Student: What is the most distinctive residue at this site on the bacterial ribosome hibernation promoting factor?

Tutor: A tyrosine on one of the target's helices, offering an aromatic ring and a hydroxyl on a surface rich in arginine and lysine. All structures and outcomes here are computed predictions, and none is measured.

Student: Here is the target: MQILVTGKHFDVTQATHQHITEKLKRLGRYMDDSASAHVVLQLEKARCLAEGTITAKGTRLHASAETKDMYSAIDSMAIKIERQVLKHKNKISSHHRDEDALKIKEET

And the starting design, a 76-residue minibinder: SRMLRMVLEDTAEMIRELRARQTPPDLREAVANYQQAVAAFRQGDPRLVSQIYDNMIDIFELFAETVEREGEEANQ

Predicted complex (target, then binder):
Amino acid sequence: MQILVTGKHFDVTQATHQHITEKLKRLGRYMDDSASAHVVLQLEKARCLAEGTITAKGTRLHASAETKDMYSAIDSMAIKIERQVLKHKNKISSHHRDEDALKIKEET
Amino acid sequence: SRMLRMVLEDTAEMIRELRARQTPPDLREAVANYQQAVAAFRQGDPRLVSQIYDNMIDIFELFAETVEREGEEANQ
């Protein structure tokens, strides 16, 4: 999964970029190989905003978090995206369970 | 399924990370409910898959809130 990190009006450090990459790397296992991520970081006085958008075939996920600590904002944003992935998988899994239940009934 | 197994493995890793943190009671309860559902599923009821996903979704929501709370306290 390709990951682009943008810092509004500041340069993102290599350590911060690596942290974001590590937190989002797991999502690549759940999504298509063509999936891409764009993370925008903003520093505004005492506030740190992290905003992430994941684009994959047929799916676009977006989350943000704002705290006094940049790493906490990044981590929360990533957890929120993972939650959305789980909701998407639950929808797919529910569809498969309905099909499995129908097949069991037909075999009885 | 393979997808459920991967999600279970990743959730287990996240739960280990949570144990290194100060975990509020509601998050601890959500983790306990999840682990109970997984145990019941492994004992033979594949219909609990939806419950497992619902419990994981709750954990992630509460985990994000916990991380944000820590971030609000970090720059004192």

How do they meet?

Tutor: The binder's first helix lies against that tyrosine, Y30, and the target's R26 and R29. Its third helix runs along the target from R97 past L86 and I79 to S72. Each trial is compared with the reference, the best design so far.

Student: What happens with F60K, F63Y and N75D?

Tutor: They are predicted to be severely damaging, and no reliable pose emerges. In the reference, binder F60 rests on target I79, E82, R83 and L86, F63 touches I79, and loop residue N75 hydrogen-bonds to the backbone of target K68. Lysine probably suits that greasy, arginine-flanked patch poorly, though the substitutions aren't tested separately.

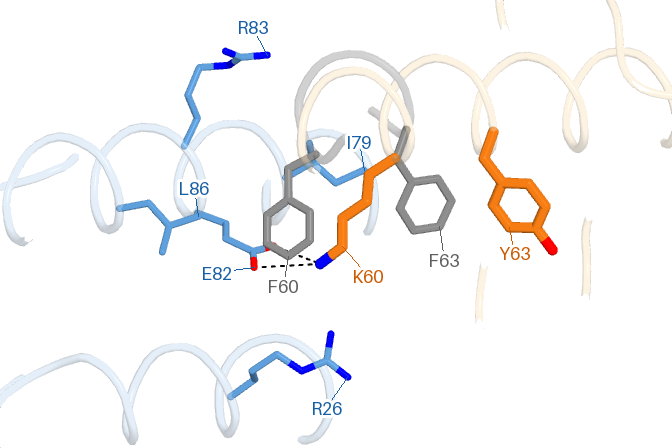
F60K and F63Y near target I79, E82, R83 and L86, with old side chains gray, new ones orange and target residues blue. Each close-up shows one of several predicted models, with close polar atoms joined by dashes; the text follows the consensus of the predictions, so the two can differ.

Student: How about E13D, G71H and E72D?

Tutor: The set is predicted to impair binding greatly. Binder E13 and E72 form salt bridges with target R26 and R47, which the shorter aspartates lose. H71 touches target T67 and S72, but glycine's backbone hydrogen bond to K68 disappears and the pose shifts. Lost reach and added bulk may both contribute.

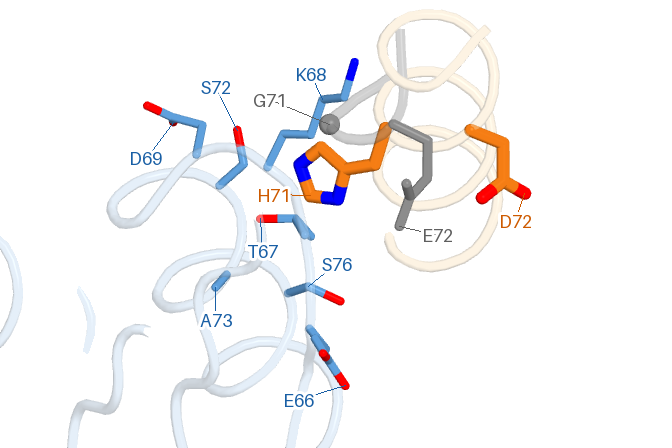
G71H and E72D near target T67, K68 and S72.

Student: And E68D by itself?

Tutor: It is predicted to be harmful. The aspartate keeps glutamate's hydrogen bond to target S76 and salt bridge with K80, but stops packing against A65, T67 and S76. Binder A64 and N75 also lose hydrogen bonds, so shortening may disturb the neighboring fit.

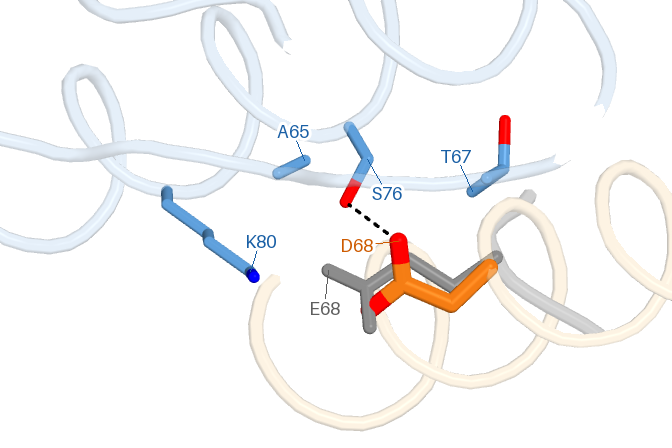
E68D with target A65, T67, S76 and K80.

Student: What does F63L do?

Tutor: The substitution is predicted to be harmless, without bringing a gain. Leucine meets target I79 just as phenylalanine does, suggesting that this spot on the third helix doesn't need a ring.

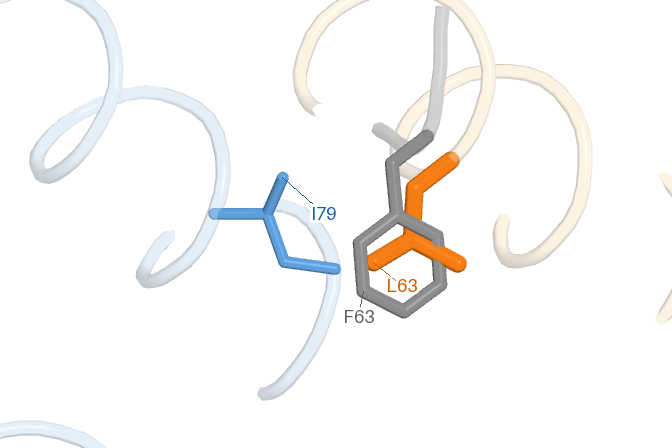
F63L beside target I79.

Student: Suppose we combine V49S, Y53F and E72R.

Tutor: That is predicted to impair binding. Binder position 49 loses a faint contact with target R97, and position 53 keeps N90 but lets go of K89. R72 hydrogen-bonds to the backbone of target E66 instead of pairing with R47. Placing a positive charge near that arginine is a plausible cost.

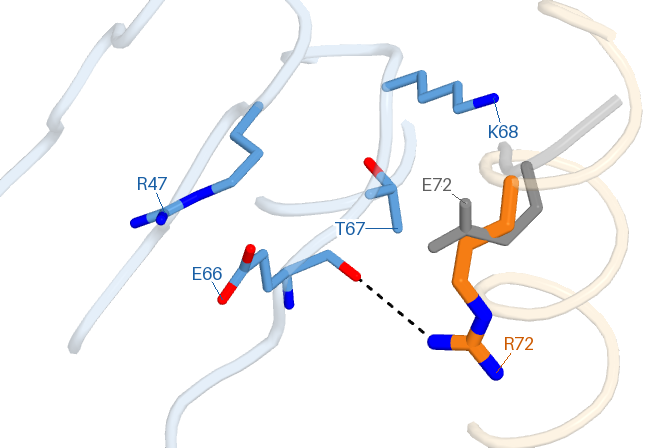
E72R near target R47, E66 and T67.

Student: What about A64Y?

Tutor: Tyrosine here is predicted to be damaging. Like alanine, it lies against target I79 and K80, but the backbone hydrogen bond to S76 goes, as does binder S50's bond to target R97. A small residue probably lets the helices sit closer.

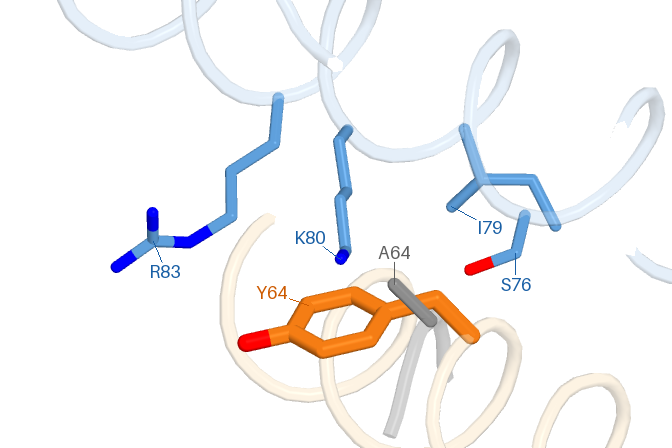
A64Y with target S76, I79 and K80.

Student: How do Y53K, F60S and E61D fare?

Tutor: Together they are predicted to be harmful. Serine only grazes target I79 and R83, leaving much of phenylalanine's patch uncovered. Binder K53 loses target K89, while D61 keeps the salt bridge to R83 but loses the packing. The missing ring at 60 is a likely factor, though nothing isolates it.

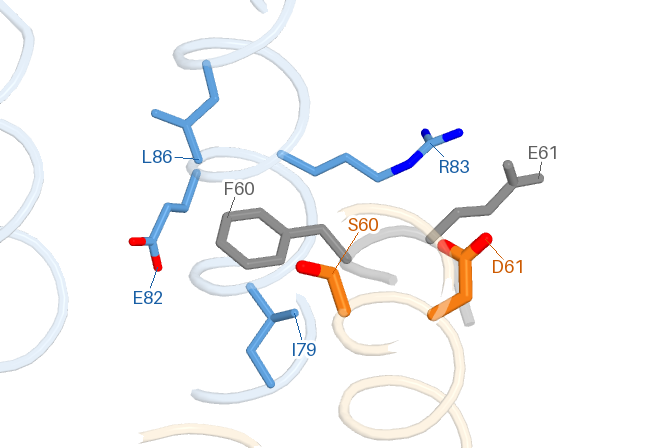
F60S and E61D facing target I79, E82, R83 and L86.

Student: And M56F, on the third helix?

Tutor: It is predicted to impair binding. Methionine only brushes target L86, whereas phenylalanine presses on both L86 and Y30. However, the pose shifts, and binder M3, M6 and V7 lose their respective contacts with target K89, Y30 and L86. The ring seems to displace useful packing.

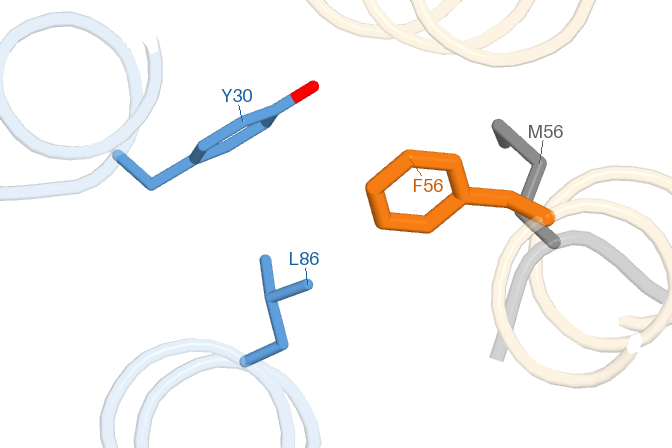
M56F near target Y30 and L86, with the old binder laid onto the new pose.

Student: What does M3F do on the first helix?

Tutor: This one is predicted to be helpful, and it becomes the reference. Methionine packs only against target K89, while phenylalanine reaches Y30, K89, N90 and S93. A broad ring can lie against both a tyrosine and a lysine's hydrocarbon stem, which apparently outweighs the hydrogen bonds lost at binder S50 and N75.

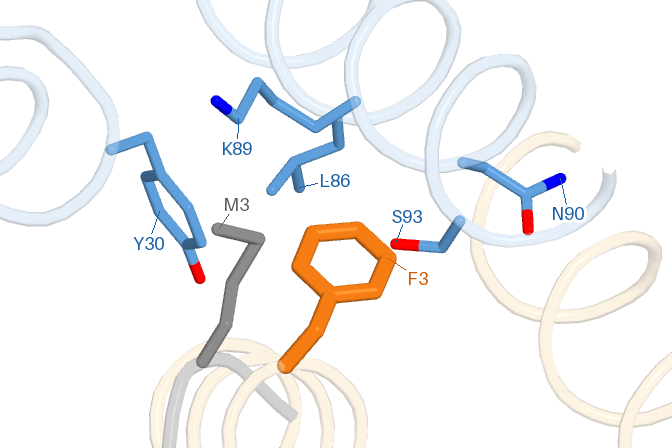
M3F among target Y30, K89, N90 and S93.

Student: From there, what about F3E, E9Y and G71F?

Tutor: They are predicted to be highly damaging, leaving no dependable pose. They remove the ring beside target Y30, take away binder E9's salt bridge with target R29, and add bulk where G71 skims the target's K68 and D69 loop. Any of these could be responsible.

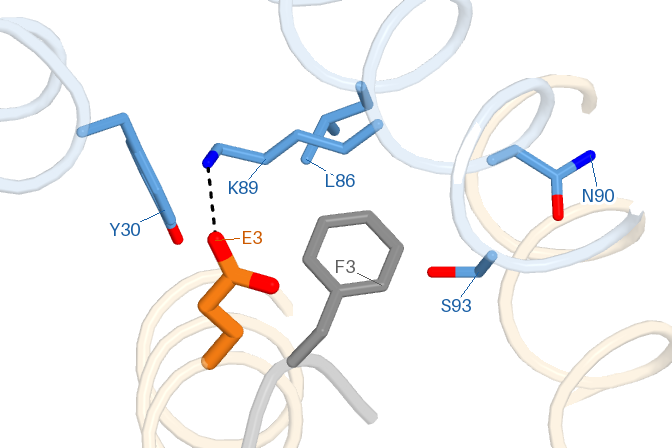
F3E near target Y30, K89, N90 and S93.

Student: What comes of Y53D, I57E and E61D?

Tutor: The combination is predicted to be harmful. Binder D53 swaps packing on target N90 for a hydrogen bond, and D61 retains its contacts with R83. Binder I57 lies along target R83 and K87, which glutamate scarcely reaches. Those long basic side chains may favor a hydrophobic partner at this spot.

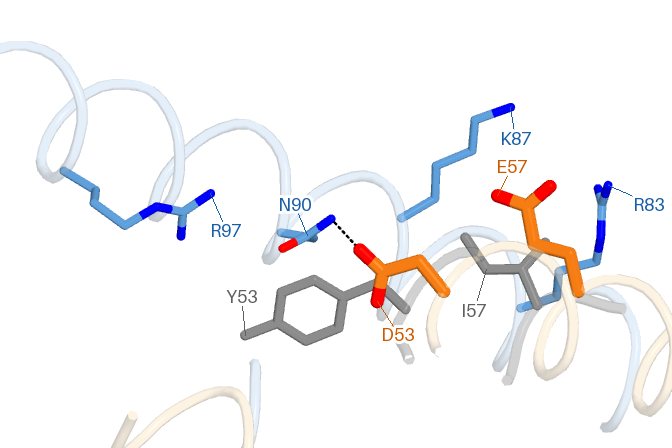
I57E and Y53D near target R83, K87 and N90.

Student: How about L18F, R19Q and T23D?

Tutor: They are predicted to improve binding greatly, and the reference takes them all. None of the old residues has a lasting target contact, and among the new ones only F18 brushes target I79. Elsewhere, binder V7 gains packing on target Y30, and D10 and M14 on R26, while E9's salt bridge goes. The first helix may settle better, but the contacts don't explain so large a gain.

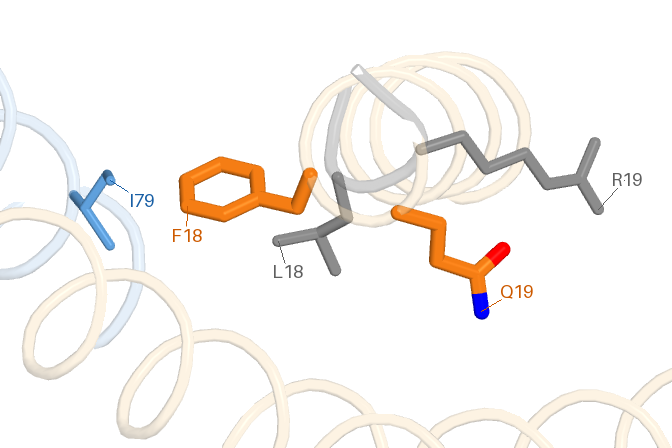
L18F and R19Q with target I79.

Student: And D54E?

Tutor: It is predicted to be tolerated, with little change, so the reference stays. Aspartate hydrogen-bonds to target N90 and the longer glutamate merely grazes it, suggesting that this bond is dispensable.

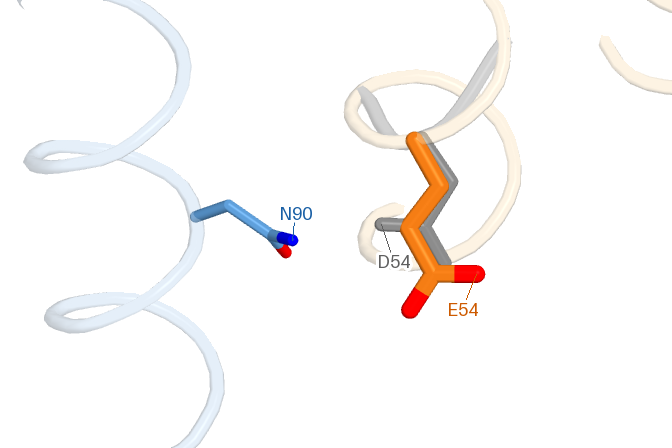
D54E beside target N90.

Student: What happens with M14I?

Tutor: That substitution is predicted to be very harmful. Methionine on the first helix spans target R26 and I79, but isoleucine keeps only R26. Despite a new salt bridge from binder R21 to target D75, the shorter, branched side chain seems a poor replacement for one that reaches both target helices.

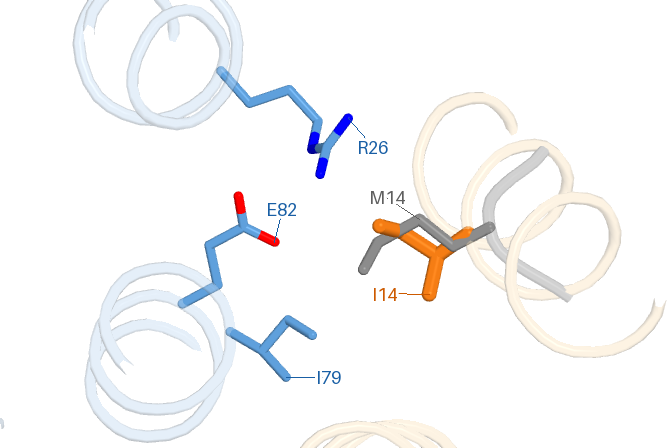
M14I with target R26, I79 and E82.

Student: What about V31Y, E68D and A74Y together?

Tutor: The trio is predicted to be advantageous and is carried forward. Binder position 31, on the second helix, has no lasting target contact either way. D68 again keeps its bonds to target S76 and K80 while losing packing. In the end loop, Y74 adds target K68 to alanine's contact with D69, and binder F3 and V7 gain target L86. Since E68D alone is predicted to be harmful in the starting design, its companions may compensate, or the changed background may suit it.

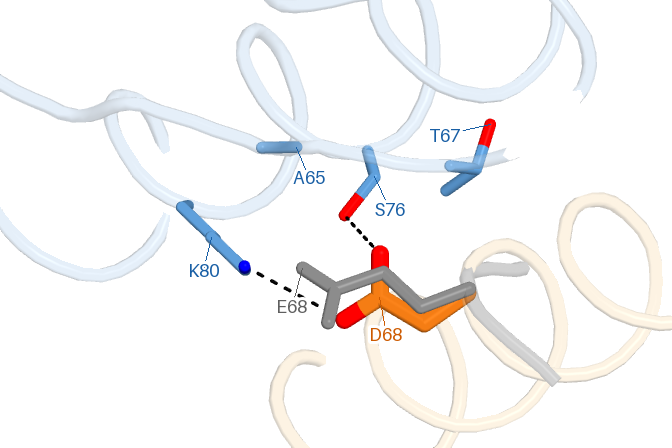
E68D alongside target A65, T67, S76 and K80.

Student: How do M6L, E61D and E72L turn out?

Tutor: They are predicted to impair binding. Leucine at 6 only skims target R29 and Y30, where methionine packs. D61 preserves the contacts with target R83, but L72 cannot form glutamate's salt bridge with R47. Either loss could matter.

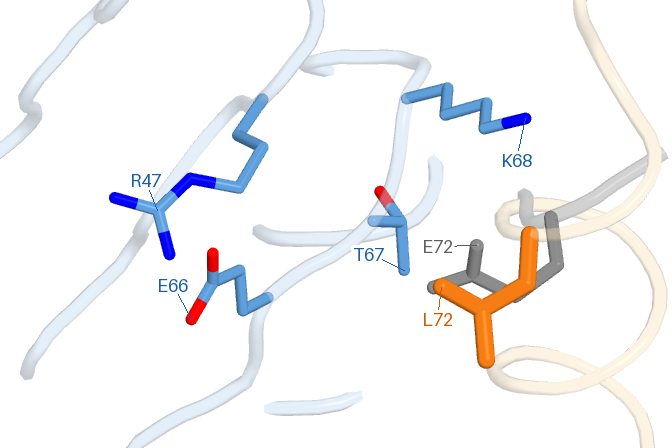
E72L near target R47, E66, T67 and K68.

Student: And Y74F?

Tutor: It is predicted to be harmless, with essentially no change, and tyrosine stays. Both rings rest on target K68 and D69, so the hydroxyl appears unnecessary.

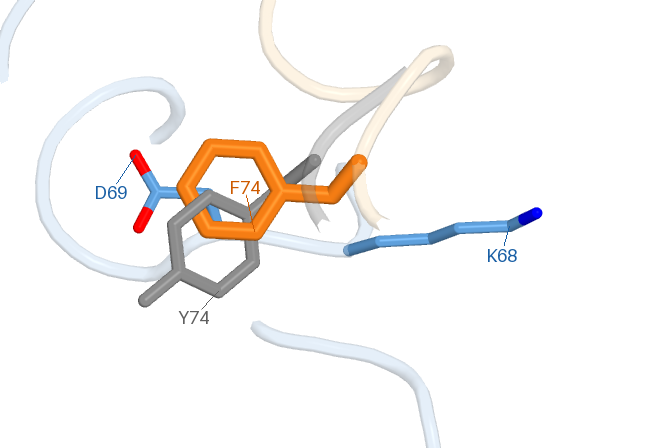
Y74F against target K68 and D69.

Student: Which design is best overall?

Tutor: The one carrying M3F, L18F, R19Q, T23D, V31Y, E68D and A74Y. It is predicted to bind far better than the start, with a confidently modelled interface.

Its sequence is: SRFLRMVLEDTAEMIREFQARQDPPDLREAYANYQQAVAAFRQGDPRLVSQIYDNMIDIFELFAETVDREGEEYNQ

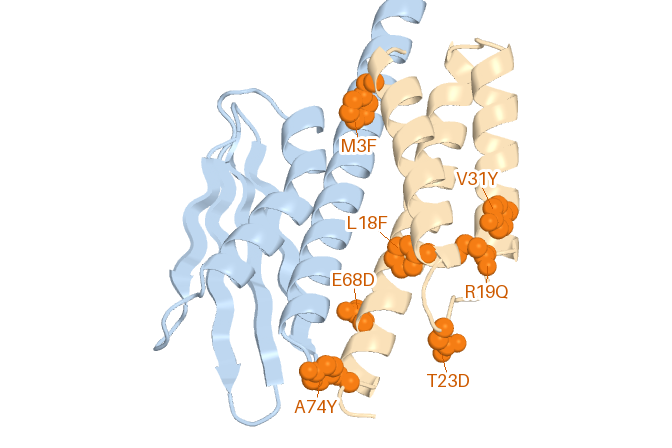
The final complex, with the target pale blue, the binder pale orange and side chains that differ from the start as orange spheres.

Student: So what does this target want from a binder?

Tutor: The predictions favor hydrophobic cover over target Y30, I79 and L86 and the nearby arginine and lysine stems. The best single-substitution evidence supports an aromatic ring at binder position 3, a long, flexible methionine at 14 and a small residue at 64. Combined trials suggest keeping M6, Y53, I57 and F60, with glycine at 71. Leucine or phenylalanine serves at 63, and either tested ring at 74.

Around that core, the favored design sets acids against the target's positive charges: binder D10 with R29, E61 with R83, D68 with K80 and E72 with R47. It also retains F18, Q19 and D23 as a group, although they hardly touch the target.

The predictions argue against bulky rings at binder positions 56 and 64 and isoleucine at 14. More tentatively, they disfavor charged or small polar residues at 3, 57 and 60, large ones at 71, and replacing the glutamate at 72 that reaches target R47.